The target is a SipL SPOCS domain-containing protein from Pseudobacteroides.

Target sequence: MNSEIVLTSILLGSQDNIKSRKVLKGSFVLEEGQMDIYEIRKINAAICDVNDYEDEGTYYASGKVKVTMDYLVEKDCDNVESITYYLPFFLNREDKLEELQLERLSINVLFPRSLEIEAYVISCSCK

Starting nanobody, numbered sequentially along the chain: DVQLVESGGGLVQAGGSLGLSCAASGTIPIIYQMGWYRQAPGKQREMVATSAINGALKYADSAKGRFTISRDNAKNTVYLQMNSLKPEDTAVYYCNYIIFVGPFNFEYYWGQGTQVTVSS

Predicted structure:
Amino acid sequence: MNSEIVLTSILLGSQDNIKSRKVLKGSFVLEEGQMDIYEIRKINAAICDVNDYEDEGTYYASGKVKVTMDYLVEKDCDNVESITYYLPFFLNREDKLEELQLERLSINVLFPRSLEIEAYVISCSCK
Amino acid sequence: DVQLVESGGGLVQAGGSLGLSCAASGTIPIIYQMGWYRQAPGKQREMVATSAINGALKYADSAKGRFTISRDNAKNTVYLQMNSLKPEDTAVYYCNYIIFVGPFNFEYYWGQGTQVTVSS
Repeated sequence: MNSEIVLTSILLGSQDNIKSRKVLKGSFVLEEGQMDIYEIRKINAAICDVNDYEDEGTYYASGKVKVTMDYLVEKDCDNVESITYYLPFFLNREDKLEELQLERLSINVLFPRSLEIEAYVISCSCK
Repeated sequence: DVQLVESGGGLVQAGGSLGLSCAASGTIPIIYQMGWYRQAPGKQREMVATSAINGALKYADSAKGRFTISRDNAKNTVYLQMNSLKPEDTAVYYCNYIIFVGPFNFEYYWGQGTQVTVSS
């Protein structure tokens, strides 16, 4: 019934450098004019729209995880539809020099028109 | 582009064995995951087995103990050995490669499918 896709960063180093983690969740349904999902063909995710804040020695970041998916609408078709969803976040950081990275993305496709997306955003001293 | 070529499907008696293979060709970036999925008539496509770049193996409950995924990285080929086959294993079997093309940028490639039929 469902198809779960779990993707983990292959660029992350030691986990000892992770200072905070936020799990983002979203449930999405295709809009009326969008065709049903037959088969996922491409997944892209990135952190975007980052704003940094400081208040009395405490650091915060806000931003969004942008998730773009390309999918086929029917078997043996070359036509691909593209959809984009955003997962907003706000998290504390210990240091303004920490980097924001996407650690993990989980997509659960509830065929044919629904998706559940989880994203793990980390702030780390990644050097 | 990555091109996938499946082979090894066919008709087999219940209790028998069958080996599937899927070779990837073309310009192949880092392969994040190789896998096998199946789809029986009137059902959703389901994961059977996957082999991730980090060495992790995953099997559907229905496949555990009977099916073995393996790969030959030099040939960019994934295999599925299916033993103790049951009529319930009858389906079209698809190979799947997930290709890493950048940080959290993944492309999915699917084979055309190969029919496996298990008669009682």

Every structure here is a prediction, and each effect comes from comparing modelled interfaces, with nothing measured.

What happens when the binder's CDR3 takes the mutation Phe106→Lys? The change is computed to be strongly unfavorable. Phe106 packs against the target's Leu7 while its backbone hydrogen-bonds to that of the target's Ile43. With lysine, the complex has no reliable predicted arrangement. A flexible, charged side chain is probably a poor substitute for a ring resting on leucine.

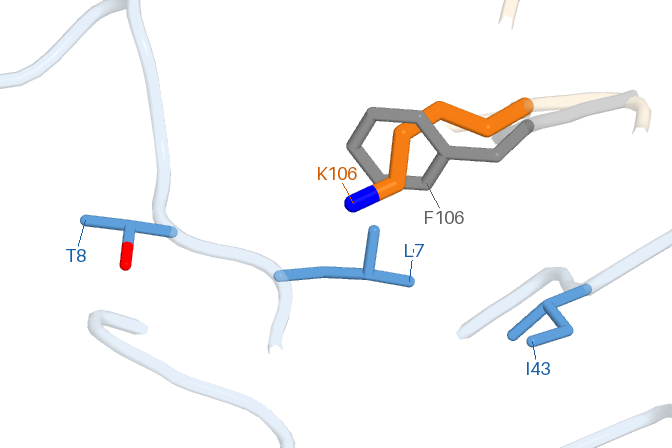
Phe106→Lys laid onto the earlier pose near Leu7, Thr8 and Ile43, with the old side chain gray, the new one orange and target residues blue. Dashes in these pictures mark polar contacts in a single prediction; a bond that most other predictions lack is treated as absent in the text.

How does the binder fare with Lys58→His/Pro103→Met/Phe104→Met, spanning CDR2 and CDR3? This mutant is computed to be unfavorable, and its placement is uncertain. In the baseline, still the starting design, Lys58 grazes the target's Glu4 and Pro103 rests on its Leu11. Phe104 nestles among target residues Leu7 to Ser9, Ala45 and Leu102 to Leu105. Losing that well-surrounded ring is a plausible cause, but the three mutations cannot be separated.

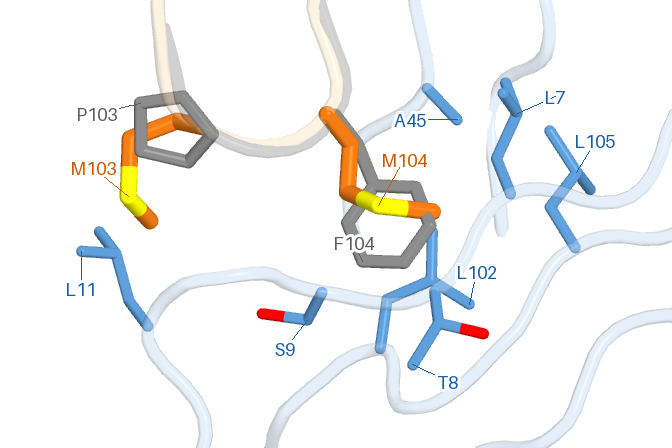
Pro103→Met/Phe104→Met beside target residues including Leu7, Leu11, Ala45 and Leu105.

What does Tyr108→Asp do, further along CDR3? It is computed to be highly unfavorable. The tyrosine lies against the target's Ile5, Ile40, Arg41 and Ile43, and pairs with the Arg41 backbone. The aspartate mutant cannot be positioned with confidence. The arginine might seem to invite an acid, but the surrounding isoleucines suggest a patch that needs nonpolar cover.

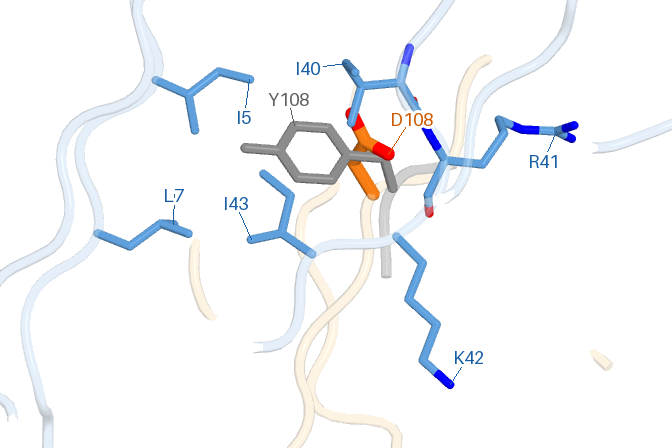
Tyr108→Asp laid onto the earlier pose, with the target's Ile5, Leu7 and Ile40 to Ile43.

What about Tyr32→Val in the binder's CDR1? Here the effect is computed to be strongly unfavorable, with no dependable model of the complex. Tyr32 packs against the target's Leu7 and Ile10 and hydrogen-bonds to the backbone of its Thr8. Valine is nonpolar, but it is much shorter and has no hydroxyl, so it probably cannot do both jobs.

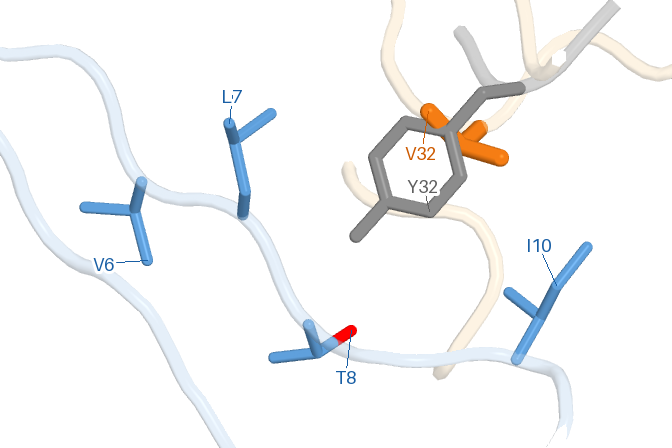
Tyr32→Val near the target's Val6, Leu7, Thr8 and Ile10.

What comes of adding a hydroxyl in CDR3 through Phe100→Tyr? The mutation is computed to be favorable, and this mutant becomes the baseline. Either ring packs against Ile10 in a target loop. The site evidently has room for the hydroxyl, but the unchanged contact does not explain the gain.

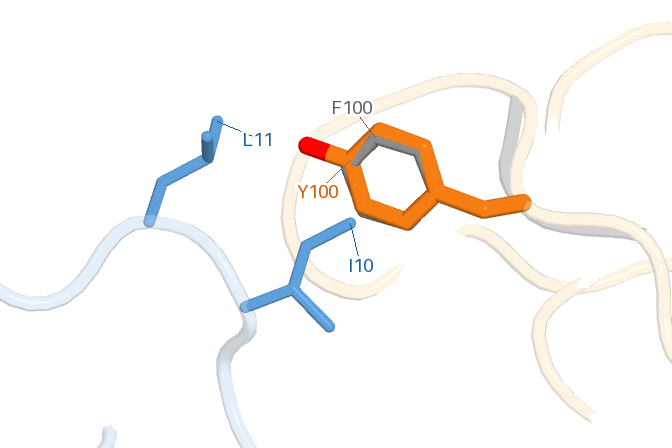
Phe100→Tyr beside the target's Ile10 and Leu11.

How much does Ile98→Thr, near the start of CDR3, matter? It is computed to be very unfavorable. Ile98 only brushes the target's Leu7, and threonine keeps no consistent contact with the target. The hydrogen bond from the binder's Phe104 backbone to the target's Asn44 also disappears. The cost is large for so light a contact, so isoleucine may help support the binder's own loop.

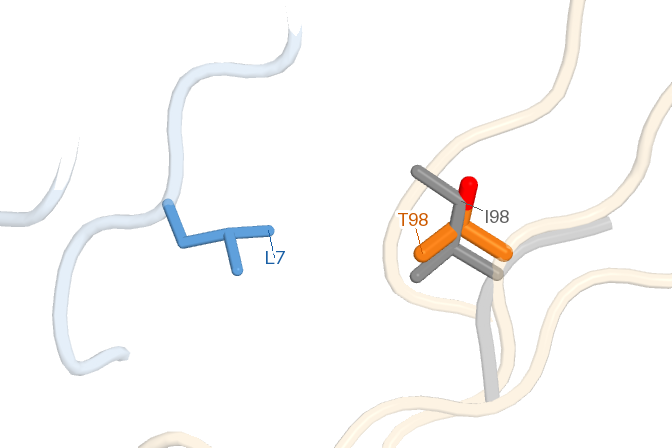
Ile98→Thr shown with the target's Leu7.

Where does the CDR3 combination Tyr100→Phe/Asn105→Ser/Tyr108→Phe lead? It is computed to be favorable and is carried forward as the baseline. Binder position 100 stays on the target's Ile10, and position 105 on its Asn44. Phe108 keeps the tyrosine's contacts and adds the target's Ile5, which Tyr108 touched in the starting design but not in the preceding baseline.

The binder's Tyr32 gains hydrogen bonds to the target's Val6 backbone and Thr8, while Phe104 loses its links to the target's Asn44 and Glu103. A ring without a hydroxyl may suit the isoleucines better, though this mutant alone cannot assign the credit.

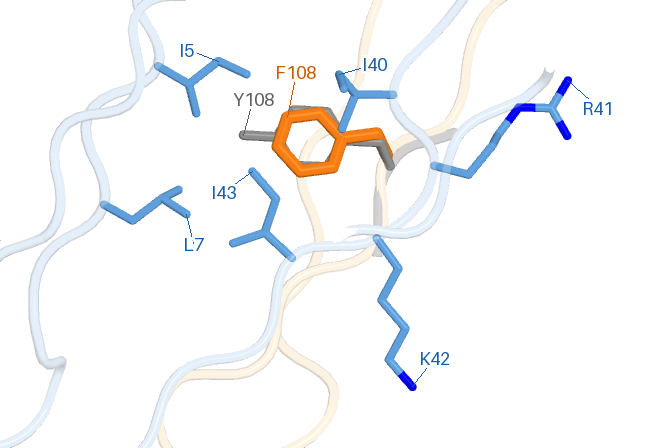
Tyr108→Phe among the target's Ile5, Leu7 and Ile40 to Ile43.

How does a polar amide serve in CDR1, with Tyr32→Gln? The result is computed to be unfavorable. The tyrosine now packs on the target's Leu7 and hydrogen-bonds to the Val6 and Thr8 backbone and to the Thr8 side chain. Glutamine merely skims these residues and Ile10. It can form hydrogen bonds in principle, but may need a rigid ring to hold a polar group in place here.

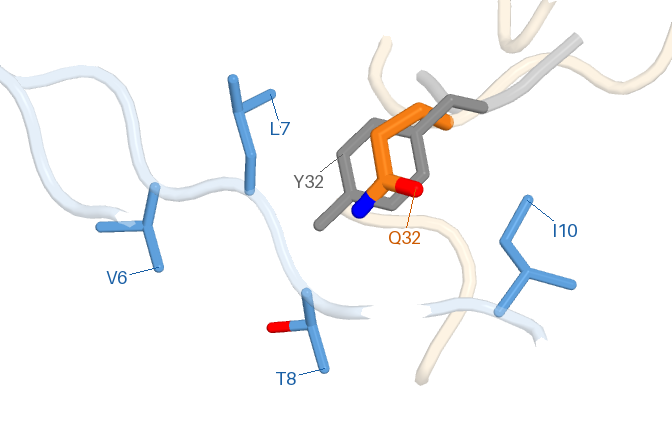
Tyr32→Gln alongside the target's Val6, Leu7, Thr8 and Ile10.

And the same amide in CDR3, with Phe106→Gln? This is computed to be strongly unfavorable. Glutamine retains the contact with the target's Leu7 and the backbone pairing with Ile43, and the binder's Glu107 gains a salt bridge to the target's Lys42. However, the binder's Tyr32 loses its packing on Leu7 and its bonds to the Val6 and Thr8 backbone. Taken with the lysine mutant, this suggests that Phe106 supplies a nonpolar surface that also steadies its neighbors.

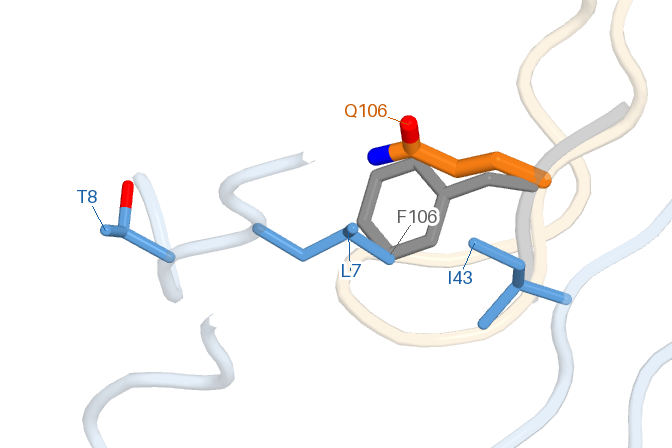
Phe106→Gln near the target's Leu7, Thr8 and Ile43.

What follows from Tyr32→Arg/Ser105→Arg/Glu107→Asp across CDR1 and CDR3? Together they are computed to be highly unfavorable. Arg105 adds a hydrogen bond to the target's Asn44, and Asp107 forms a salt bridge with its Lys42, where glutamate simply packed. Of the tyrosine's contacts, Arg32 keeps only the bond to the Thr8 backbone. The binder's Phe100 also leaves the target's Ile10, and Phe104 leaves Leu7 and Thr8. The new polar links apparently cannot repay the lost packing, though no single mutation can be blamed.

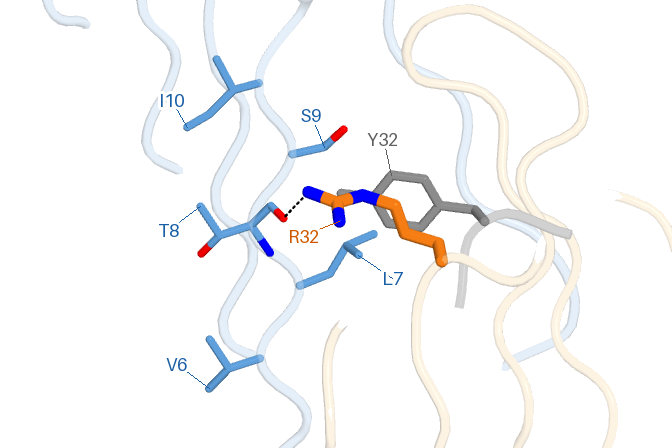
Tyr32→Arg beside the target stretch from Val6 to Ile10.

What if side-chain sizes shift while staying nonpolar, as in the binder mutant Tyr32→Met/Ile98→Val/Phe108→Trp? It is computed to be strongly unfavorable and yields no trustworthy arrangement. Methionine lacks the hydroxyl that Tyr32 offers the target's Val6 and Thr8, valine shortens a side chain lying against its Leu7, and tryptophan enlarges the ring on its isoleucine patch. Any of these could contribute, so tryptophan itself remains unjudged.

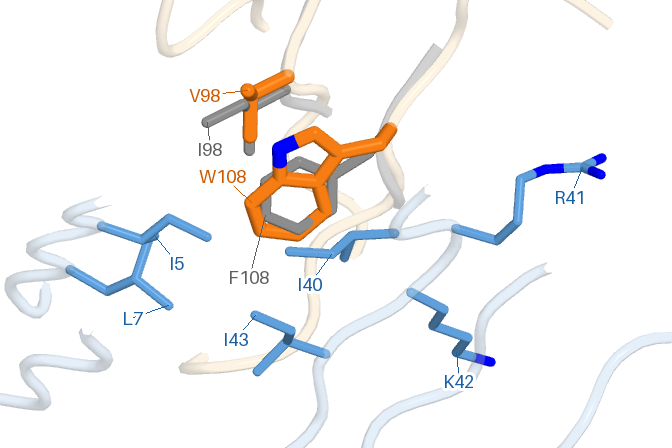
Ile98→Val/Phe108→Trp with the target's Ile5, Leu7 and Ile40 to Ile43.

What is the effect of restoring a starting residue in CDR3 with Ser105→Asn? The reversal is computed to be favorable, and it becomes the baseline. Serine packs against the target's Asn44, whereas asparagine only grazes Lys42, Ile43 and Asn44. Elsewhere, the binder's Phe104 regains its backbone bond to Asn44 and its contact with the target's Glu103, and framework Tyr37 gains a hydrogen bond to the target's Ser3, although Glu107 comes away from Lys42. The benefit seems indirect, perhaps through the way the loop sits.

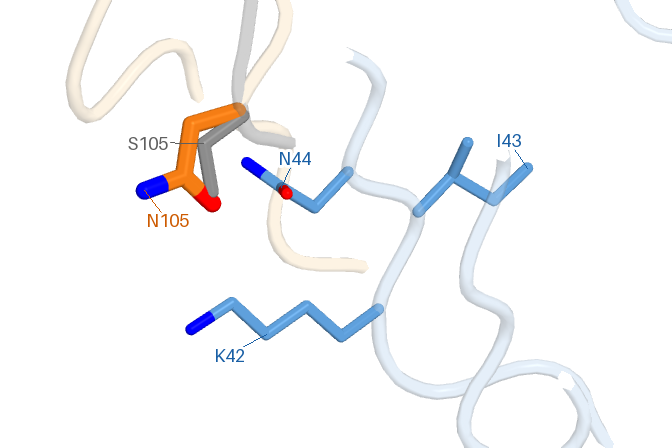
Ser105→Asn next to the target's Lys42, Ile43 and Asn44.

How does the binder respond to Phe108→Asn? This mutation is computed to be very unfavorable. Asparagine preserves the backbone pairing with the target's Arg41 and adds hydrogen bonds to Ile40 and Arg41, but gives up the ring's packing on Ile5, Ile40, Arg41 and Ile43. The binder's Tyr32 also loses bonds to the target's Val6 and Thr8. As with aspartate, a small polar group probably leaves the isoleucines poorly covered.

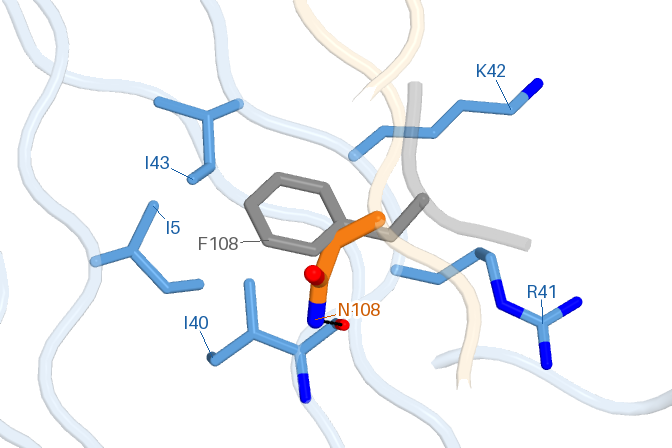
Phe108→Asn among the target's Ile5 and Ile40 to Ile43.

What does the binder's Ile98→Val do on its own? Removing this one carbon is computed to be unfavorable. Both residues make only glancing contact with the target's Leu7, so the local picture explains little. Further away, the binder's Tyr32, Tyr37 and Gln44 lose contacts with the target's Val6, Ser3 and Met1, respectively. Valine and threonine are both shorter than isoleucine, which fits a supporting role for its full length.

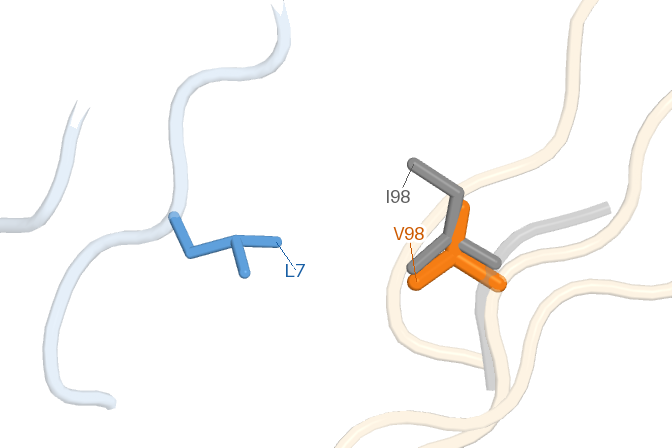
Ile98→Val near the target's Leu7.

What happens when three binder rings are replaced through Tyr32→Arg/Phe100→Ile/Phe108→Ser? The combination is computed to be strongly unfavorable, and the model finds no convincing placement. In the baseline, these rings cover the target's Leu7 and Ile10 and the patch around Ile40. Their individual costs are unknown here, although the outcome agrees with the single replacements of Tyr32 and Phe108.

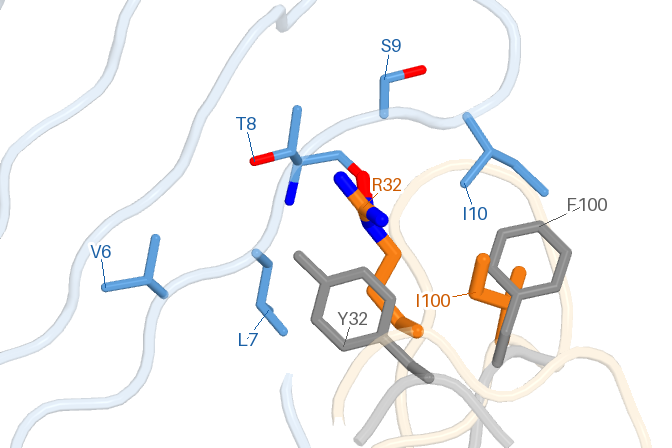
Tyr32→Arg/Phe100→Ile along the target's Val6 to Ile10.

How does a flexible nonpolar chain compare with a ring in the binder mutation Phe108→Met? The swap is computed to be highly unfavorable. Methionine touches the same target residues, Ile5, Ile40, Arg41 and Ile43, and keeps the backbone pairing. Yet the binder's Tyr32 loses bonds to the target's Val6 and Thr8, and Tyr37 leaves its Met1. Reaching the same neighbors appears insufficient, and the flat, rigid ring may help seat the wider interface.

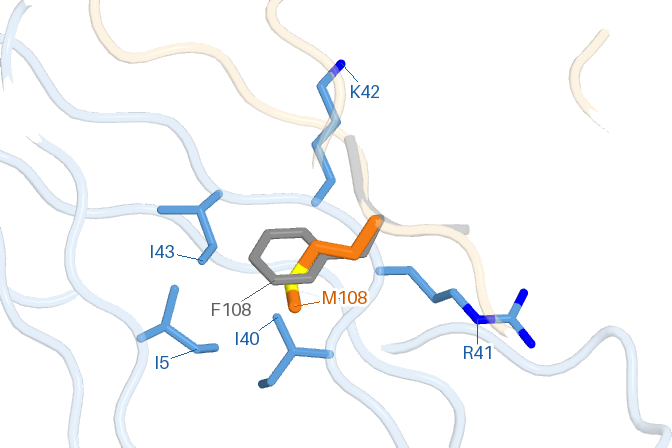
Phe108→Met against the target's Ile5 and Ile40 to Ile43.

What about a branched nonpolar residue in CDR3, with Phe104→Ile? It is computed to be strongly unfavorable. Isoleucine keeps the backbone bonds to the target's Asn44 and Ala45 and still packs on Thr8, Ser9, Ala45, Leu102 and Leu105. It no longer reaches the target's Leu7, Glu103 or Arg104, and binder framework contacts with Met1 and Ser3 are lost. The smaller side chain probably underfills this pocket.

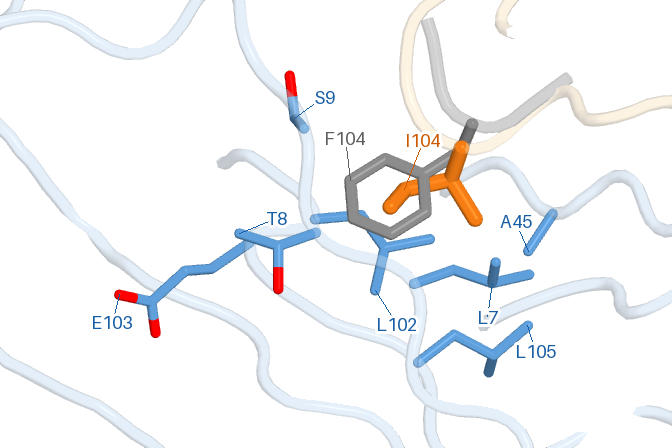
Phe104→Ile among target residues including Leu7, Ala45, Leu102 and Leu105.

The best design overall is the baseline produced by Ser105→Asn: DVQLVESGGGLVQAGGSLGLSCAASGTIPIIYQMGWYRQAPGKQREMVATSAINGALKYADSAKGRFTISRDNAKNTVYLQMNSLKPEDTAVYYCNYIIFVGPFNFEFYWGQGTQVTVSS

Its predicted interface is confident and is computed to be far more favorable than the starting one. Because positions 100 and 105 are back to their original residues, the only net mutation is Tyr108→Phe, which therefore accounts for that difference.

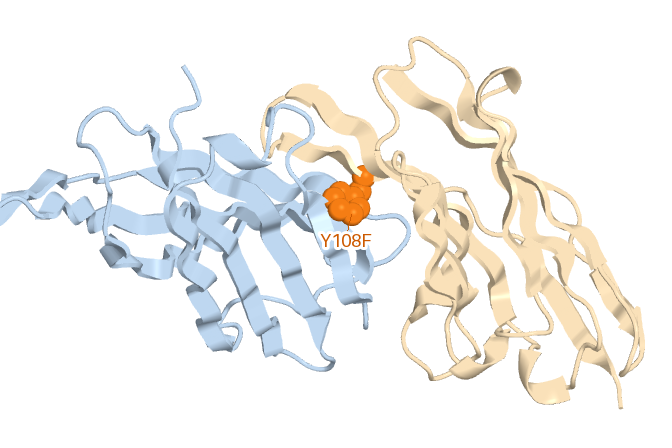
The final complex, with the target pale blue, the binder pale orange and the side chain that differs from the start as orange spheres.

For this target, the predictions favor a CDR3 that pairs its backbone with the target's Arg41, Ile43 and Ala45 while laying aromatic rings on the nearby nonpolar surface. Phenylalanine is preferred at binder position 104 for the pocket by the target's Ala45, Leu102 and Leu105, at 106 over Leu7, and at 108 on Ile5, Ile40 and Ile43. Position 32 favors tyrosine, which combines packing with hydrogen bonds to the target's Val6 and Thr8. Position 100 accepts either phenylalanine or tyrosine against Ile10, while Ile98 and Asn105 seem to help indirectly.

Around this core, the binder's Tyr37, Gln44 and Trp110 meet the target's Met1, and its Arg45 and Lys58 form salt bridges with the target's Glu39 and Glu4, though none was tested alone. The predictions argue against shortening Ile98, replacing the rings at 32, 104, 106 or 108 with polar or aliphatic side chains, and trading nonpolar packing for extra hydrogen bonds or salt bridges.